The target is Blue-light-activated protein from Dyella sp. AD56.

Target sequence: MNTPGDVVGGSPGQRLTALVVYDDEEVMTAFCDMLEYLGFATFAVNGAEAALNVLSSDQRFDLILTDVRMPGAMGGAALPAAVRQLRPEMMMVVVTGHDSGSLAHLPPDTAKLSKPFMIADLETQIAKLRASSG

Starting nanobody binder, numbered sequentially: QVQLQESGGGLVQSGGSLRLSCAASRNSFSLNVMGWYRQAPGNQRELVASIYGGRLTIYVDSVKGRFTISRDIAENTVYLQMNSLNPEDTAVYYCKGSIVRRRRIEDYWGKGTQVTVSS

Predicted starting complex, target first:
Amino acid sequence: MNTPGDVVGGSPGQRLTALVVYDDEEVMTAFCDMLEYLGFATFAVNGAEAALNVLSSDQRFDLILTDVRMPGAMGGAALPAAVRQLRPEMMMVVVTGHDSGSLAHLPPDTAKLSKPFMIADLETQIAKLRASSG
Amino acid sequence: QVQLQESGGGLVQSGGSLRLSCAASRNSFSLNVMGWYRQAPGNQRELVASIYGGRLTIYVDSVKGRFTISRDIAENTVYLQMNSLNPEDTAVYYCKGSIVRRRRIEDYWGKGTQVTVSS
Repeated sequence: MNTPGDVVGGSPGQRLTALVVYDDEEVMTAFCDMLEYLGFATFAVNGAEAALNVLSSDQRFDLILTDVRMPGAMGGAALPAAVRQLRPEMMMVVVTGHDSGSLAHLPPDTAKLSKPFMIADLETQIAKLRASSG
Repeated sequence: QVQLQESGGGLVQSGGSLRLSCAASRNSFSLNVMGWYRQAPGNQRELVASIYGGRLTIYVDSVKGRFTISRDIAENTVYLQMNSLNPEDTAVYYCKGSIVRRRRIEDYWGKGTQVTVSS
């Protein structure tokens, strides 16, 4: 029984994998829990540099969930562009706060979620991304 | 278990160039990422440049166009060509290498090499 496979479903016995990028441990844990409820295996990192590190490895990822407002040497907009260079086909969801600061320059196939959001909102965005890839 | 050895630091006049090298021990796994960080007195360590896989390079804005990172995968060595140096580049430069495990990233750091740029 493939629980829950309707939005994120893959072949039986093989789960989709999500990379969660956040600098707040409690928020990161909550997002991992949401994605696991939706059927993803999760890998969590606390910064853009760590995310690119993982994405340069052989590990498979189908989805990234990240915050554009993360501090660090890389600007918030730099991570989405770099992800698209490393993983052209990966689904990307960007979480934003209430101030929609510099959201320009996001790749055109990026889904956006405003905090706060519910599991259903995340599920809806993932479904849209899967439908548009074909 | 991975050991990183930097070389190429030193004293140089403003406008000058230096080339840093960092070799990883041959008895280690191939590193997914290698990069350079620097720390000036009183500051936190900051990224300078990283090379991911061997094809994606990332630079901090203050060095873009002046510094070039490159990697010799066969020799497990990363280089930083630093041109048009200015006194603000003065720092201890650290080599970093990373290996991705199933559920974590393992970071390895060199001991650092001093770069001093005189005016």

Every structure and binding effect here is a computed prediction, not a measurement.

## Step 1

Problem: Does R55K/L56I improve the binder's predicted affinity?

Solution: No, predicted affinity is steady, so the starting design remains the running best. In CDR2, I56 keeps leucine's contacts with target A82 and L86 but trades L52 for Q85. K55 grazes target Q85 instead of L86. Both replacements preserve side-chain character, which may explain the tie.

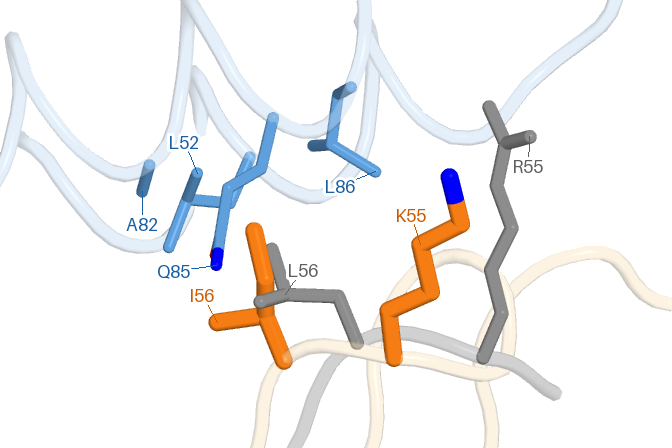
R55K/L56I beside target L52, A82, Q85 and L86, with old side chains gray, new ones orange and target residues blue. Throughout, dashed lines are the polar contacts of just the one model drawn; the text follows the consensus of the predictions, so the two can differ.

## Step 2

Problem: How does Y52F/G53A affect predicted recognition of the target?

Solution: Predicted recognition improves, and this becomes the running best. In CDR2, F52 keeps target L52 and trades N53 for L86, while A53 rests against target S56, which glycine only brushed. Binder R101 loses its backbone hydrogen bond to target Q59. Shedding a hydroxyl near leucines and adding a methyl could each help.

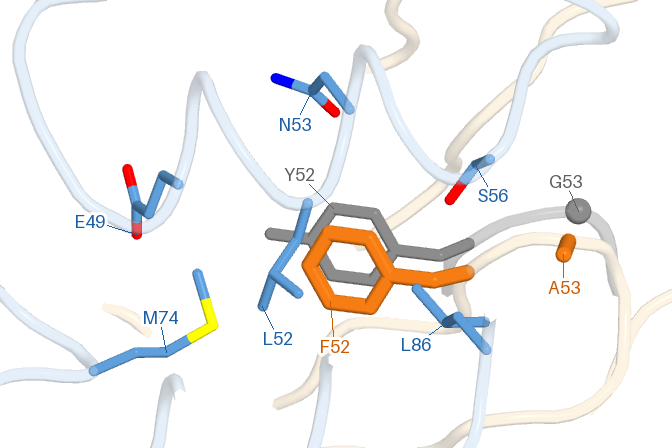
Y52F/G53A with target L52, N53, S56 and L86.

## Step 3

Problem: Up, down or flat: predicted binding after V33T?

Solution: Flat, so the replacement is dropped. In CDR1, threonine keeps valine's contact with target N53 and adds a hydrogen bond. Gains elsewhere may be offset as binder N32 loses contact with target S56, and binder I105 with target N53.

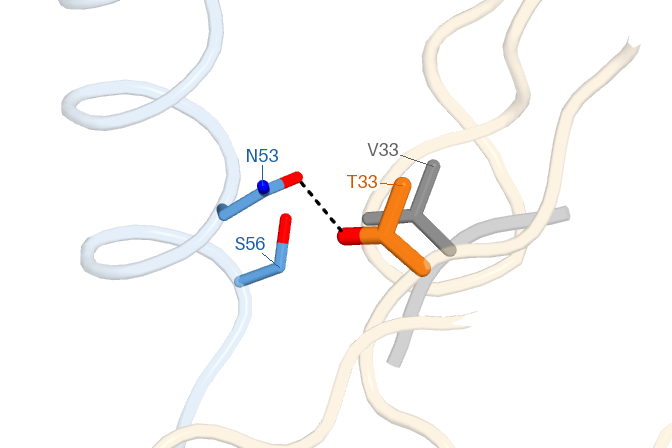
V33T with target N53 and S56.

## Step 4

Problem: Does F52G raise predicted affinity?

Solution: No, predicted affinity drops sharply, and F52 stays. Its ring lay against target L52 and L86, whereas the glycine variant cannot be placed reliably. Removing the side chain probably strips away a hydrophobic anchor.

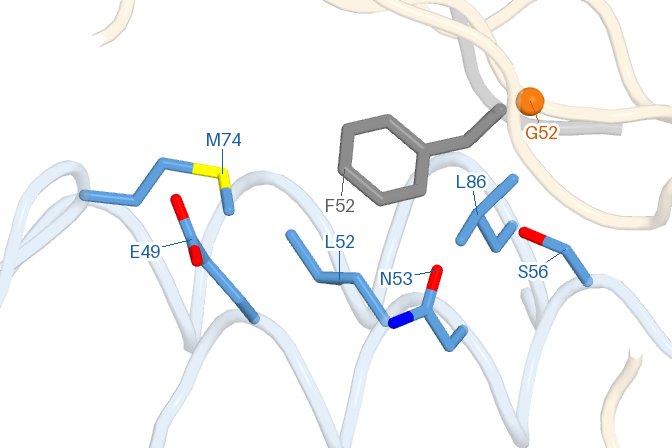
F52G laid onto the running best's pose, with target L52, M74 and L86.

## Step 5

Problem: What does V33T/E106Y do to predicted recognition?

Solution: Predicted recognition improves, and both replacements carry forward. T33 hydrogen-bonds to target N53, where valine only made contact. CDR3 position 106 has no consistent target contact before or after. Since V33T alone was neutral, E106Y or the combination seems responsible, though the contacts do not show how.

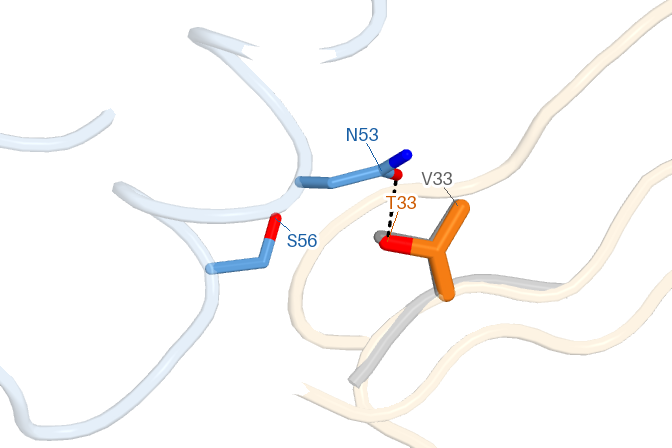
V33T beside target N53 and S56.

## Step 6

Problem: Is predicted binding up, down or flat after T57P?

Solution: Up, giving a new running best. Neither residue at this CDR2 position touches the target consistently. Binder F52 gains contact with target E49, while binder L47 loses target A73. Proline may stiffen the loop in a useful shape.

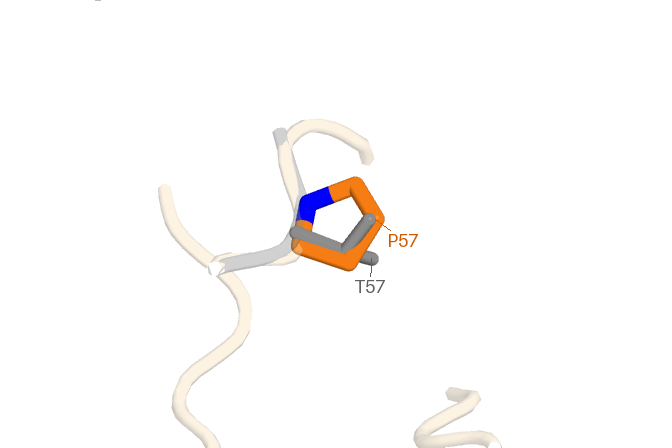
T57P, with no target residue close enough to draw.

## Step 7

Problem: Is R103V/I105Q expected to improve affinity?

Solution: No, predicted affinity falls steeply, and the pair is discarded. In CDR3, V103 touches target F43 but cannot make arginine's hydrogen bond to the target T42 backbone. Q105 keeps target A50 and N53, hydrogen-bonding to the latter, but loses V54. Either loss could matter.

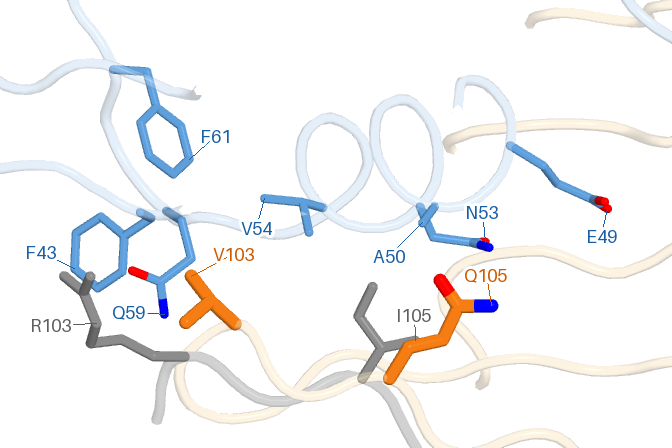
R103V/I105Q with target F43, A50, N53 and V54.

## Step 8

Problem: How does predicted recognition respond to L56M/I105P?

Solution: Predicted recognition suffers greatly, so neither is kept. M56 retains target A82, Q85 and L86 and adds L52. P105 loses isoleucine's hold on target A50, N53 and V54. That makes proline the likelier cause, although this pair cannot prove it.

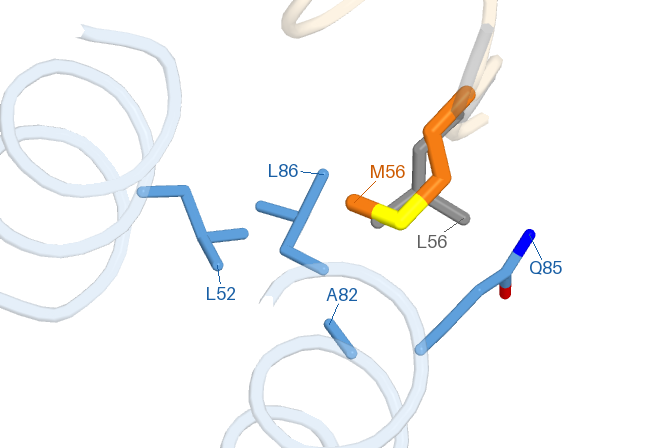
L56M with target L52, A82, Q85 and L86.

## Step 9

Problem: Up, down or flat: modelled binding after F52L/Y59R?

Solution: Far down, and the running best stands. F52 spanned target E49, L52, N53 and M74, while leucine reaches only L52 and L86. Binder position 59 loses its faint touch on target A73. As with F52G, losing the broad ring is a plausible cause, but Y59R may contribute.

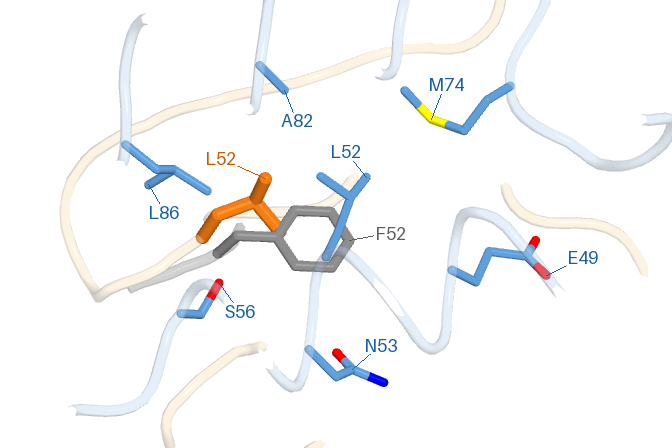
F52L with target E49, L52, N53, M74 and L86.

## Step 10

Problem: Does R55I/R102P strengthen predicted affinity?

Solution: No, predicted affinity drops heavily, and both arginines stay. I55 still touches target L86 but cannot donate arginine's hydrogen bonds to the Q85 and L86 backbone. P102 skims target F43 as well as Q59, and binder I105 loses target N53. Lost bonds or a distorted CDR3 could be responsible.

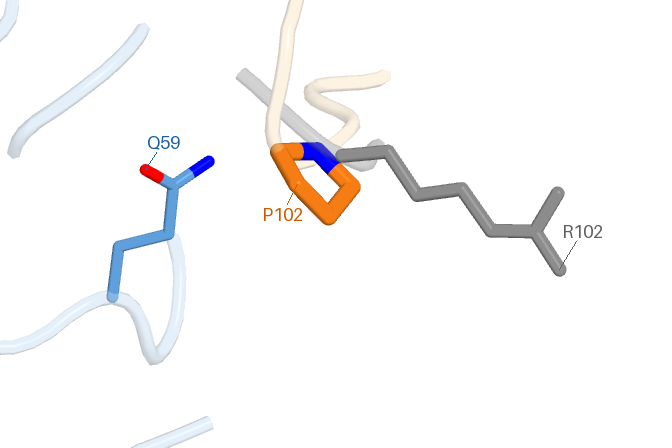
R102P beside target Q59.

## Step 11

Problem: What effect has I58F/K96R on predicted recognition?

Solution: Predicted recognition suffers, so the pair is dropped. F58 in CDR2 still meets target M74, and R96 in CDR3 preserves the salt bridge to target E49. Binder N32 loses its hydrogen bond to the target S56 backbone, perhaps because the bulkier side chains shift the fit.

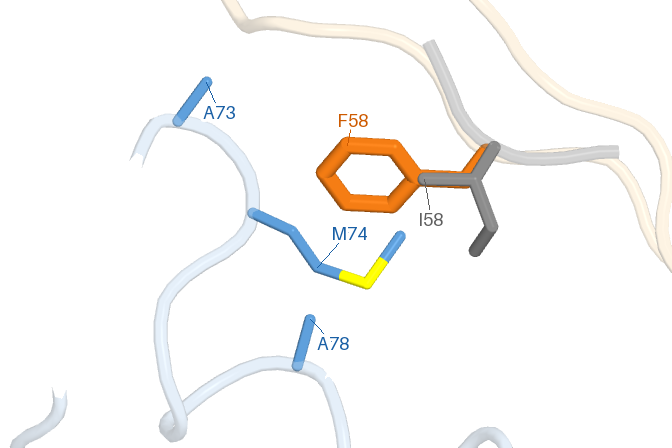
I58F with target A73, M74 and A78.

## Step 12

Problem: Up, down or flat: computed binding after I105Q?

Solution: Flat, and I105 stays. Glutamine gives up target A50 and V54 but keeps N53 and hydrogen-bonds to it, apparently an even trade. This points to R103V, alone or in combination, as the cause of the loss in step 7.

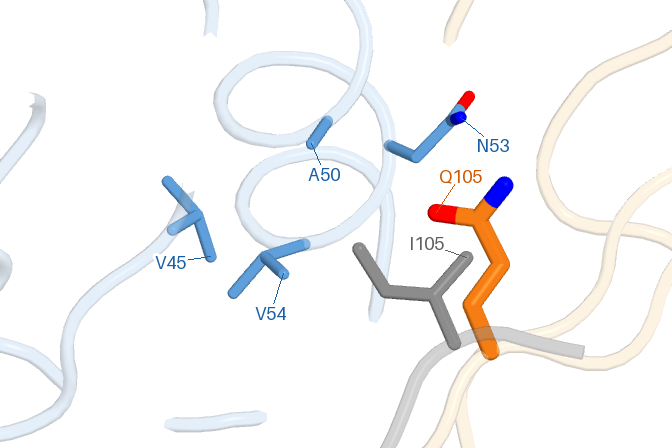
I105Q with target A50, N53 and V54.

## Step 13

Problem: Does predicted affinity improve with R55L/S98Y?

Solution: No, predicted affinity plunges, and the variant is discarded. It has no dependable modelled position on the target. Leucine cannot make R55's hydrogen bonds to the target backbone, and tyrosine may crowd CDR3 where serine only grazed target N53. Their effects cannot be separated.

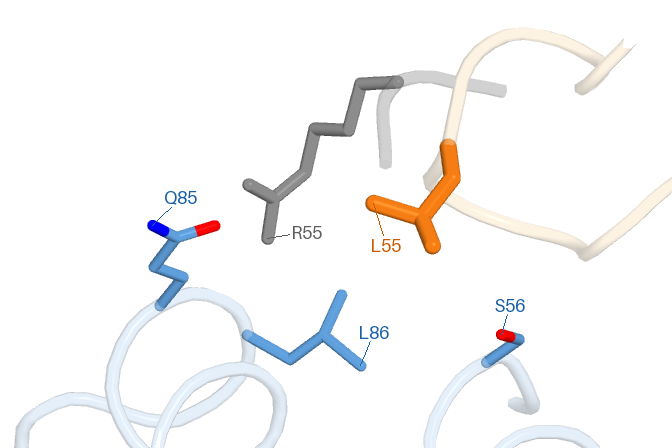
R55L with target S56, Q85 and L86.

## Step 14

Problem: How does T33Y change predicted recognition?

Solution: Predicted recognition suffers badly, so T33 stays. Tyrosine touches target N53 but hydrogen-bonds to E49 instead. Binder S98 gains a bond to target N53, while binder N32 loses its bond to the target S56 backbone. Since valine and threonine both fit, the ring is probably too large.

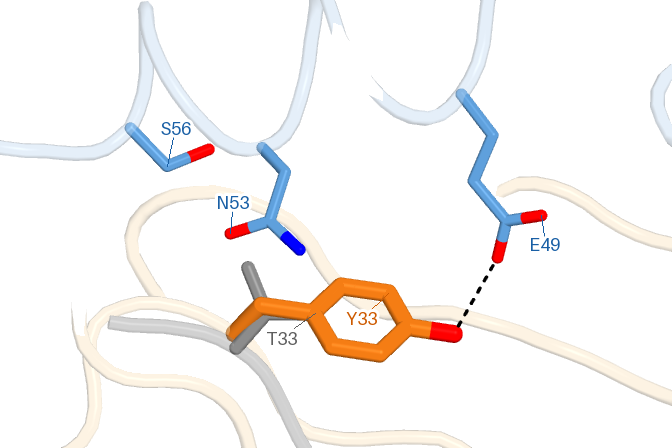
T33Y with target E49, N53 and S56.

## Step 15

Problem: Up, down or flat: predicted binding after A53G?

Solution: Down, so A53 stays. Glycine keeps the backbone hydrogen bond to target S56 but loses alanine's close fit against it. The methyl therefore seems useful, and probably contributed in step 2.

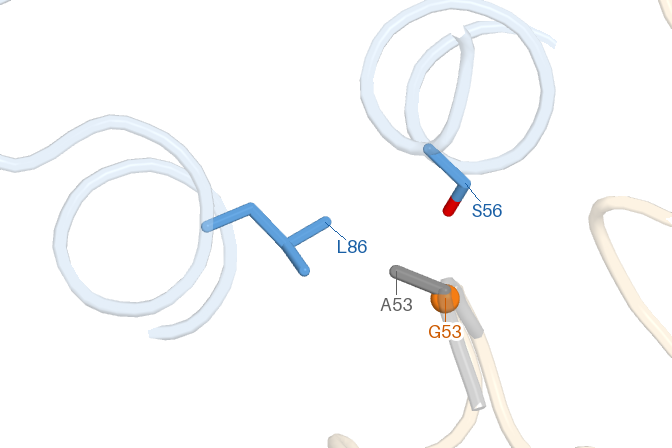
A53G with target S56 and L86.

## The final design

The overall best comes from step 6 and carries V33T/Y52F/G53A/T57P/E106Y. Its predicted binding is far better than the start's, with moderate confidence in the interface.

Final sequence: QVQLQESGGGLVQSGGSLRLSCAASRNSFSLNTMGWYRQAPGNQRELVASIFAGRLPIYVDSVKGRFTISRDIAENTVYLQMNSLNPEDTAVYYCKGSIVRRRRIYDYWGKGTQVTVSS

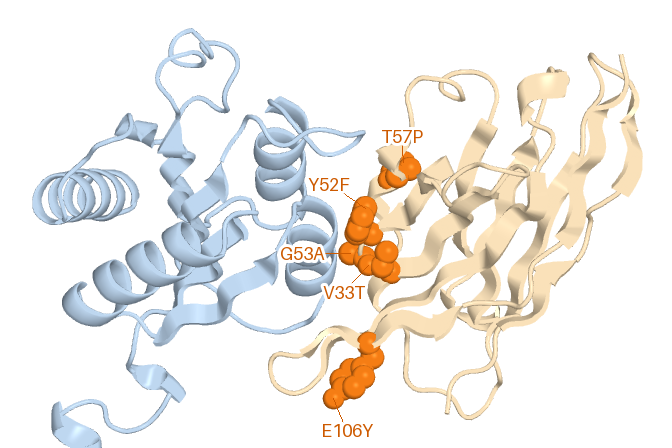
The final complex, with the target pale blue, the binder pale orange and side chains that differ from the start as orange spheres.

## What this target wants

The predictions favor a hydrophobic CDR2 surface: an aromatic ring at binder 52 over target L52 and M74, alanine at binder 53 against target S56, and aliphatic side chains at binder 56 and 58 against target L86 and M74, respectively. Target N53 suits a small neighbor at binder 33 and accepts isoleucine or glutamine at 105. Binder P57 and Y106 appear to help indirectly.

Polar contacts complete the modelled interface. Binder R55 and R103 hydrogen-bond to the target backbone, N32 does so at target S56, and binder Y37 and K96 engage target E49.

The predictions disfavor glycine at binder 52 or 53 and tyrosine at 33. Evidence from paired replacements also cautions, less firmly, against hydrophobic residues at 55 or 103, leucine at 52, proline at 102 or 105, and extra bulk at 58, 96 or 98.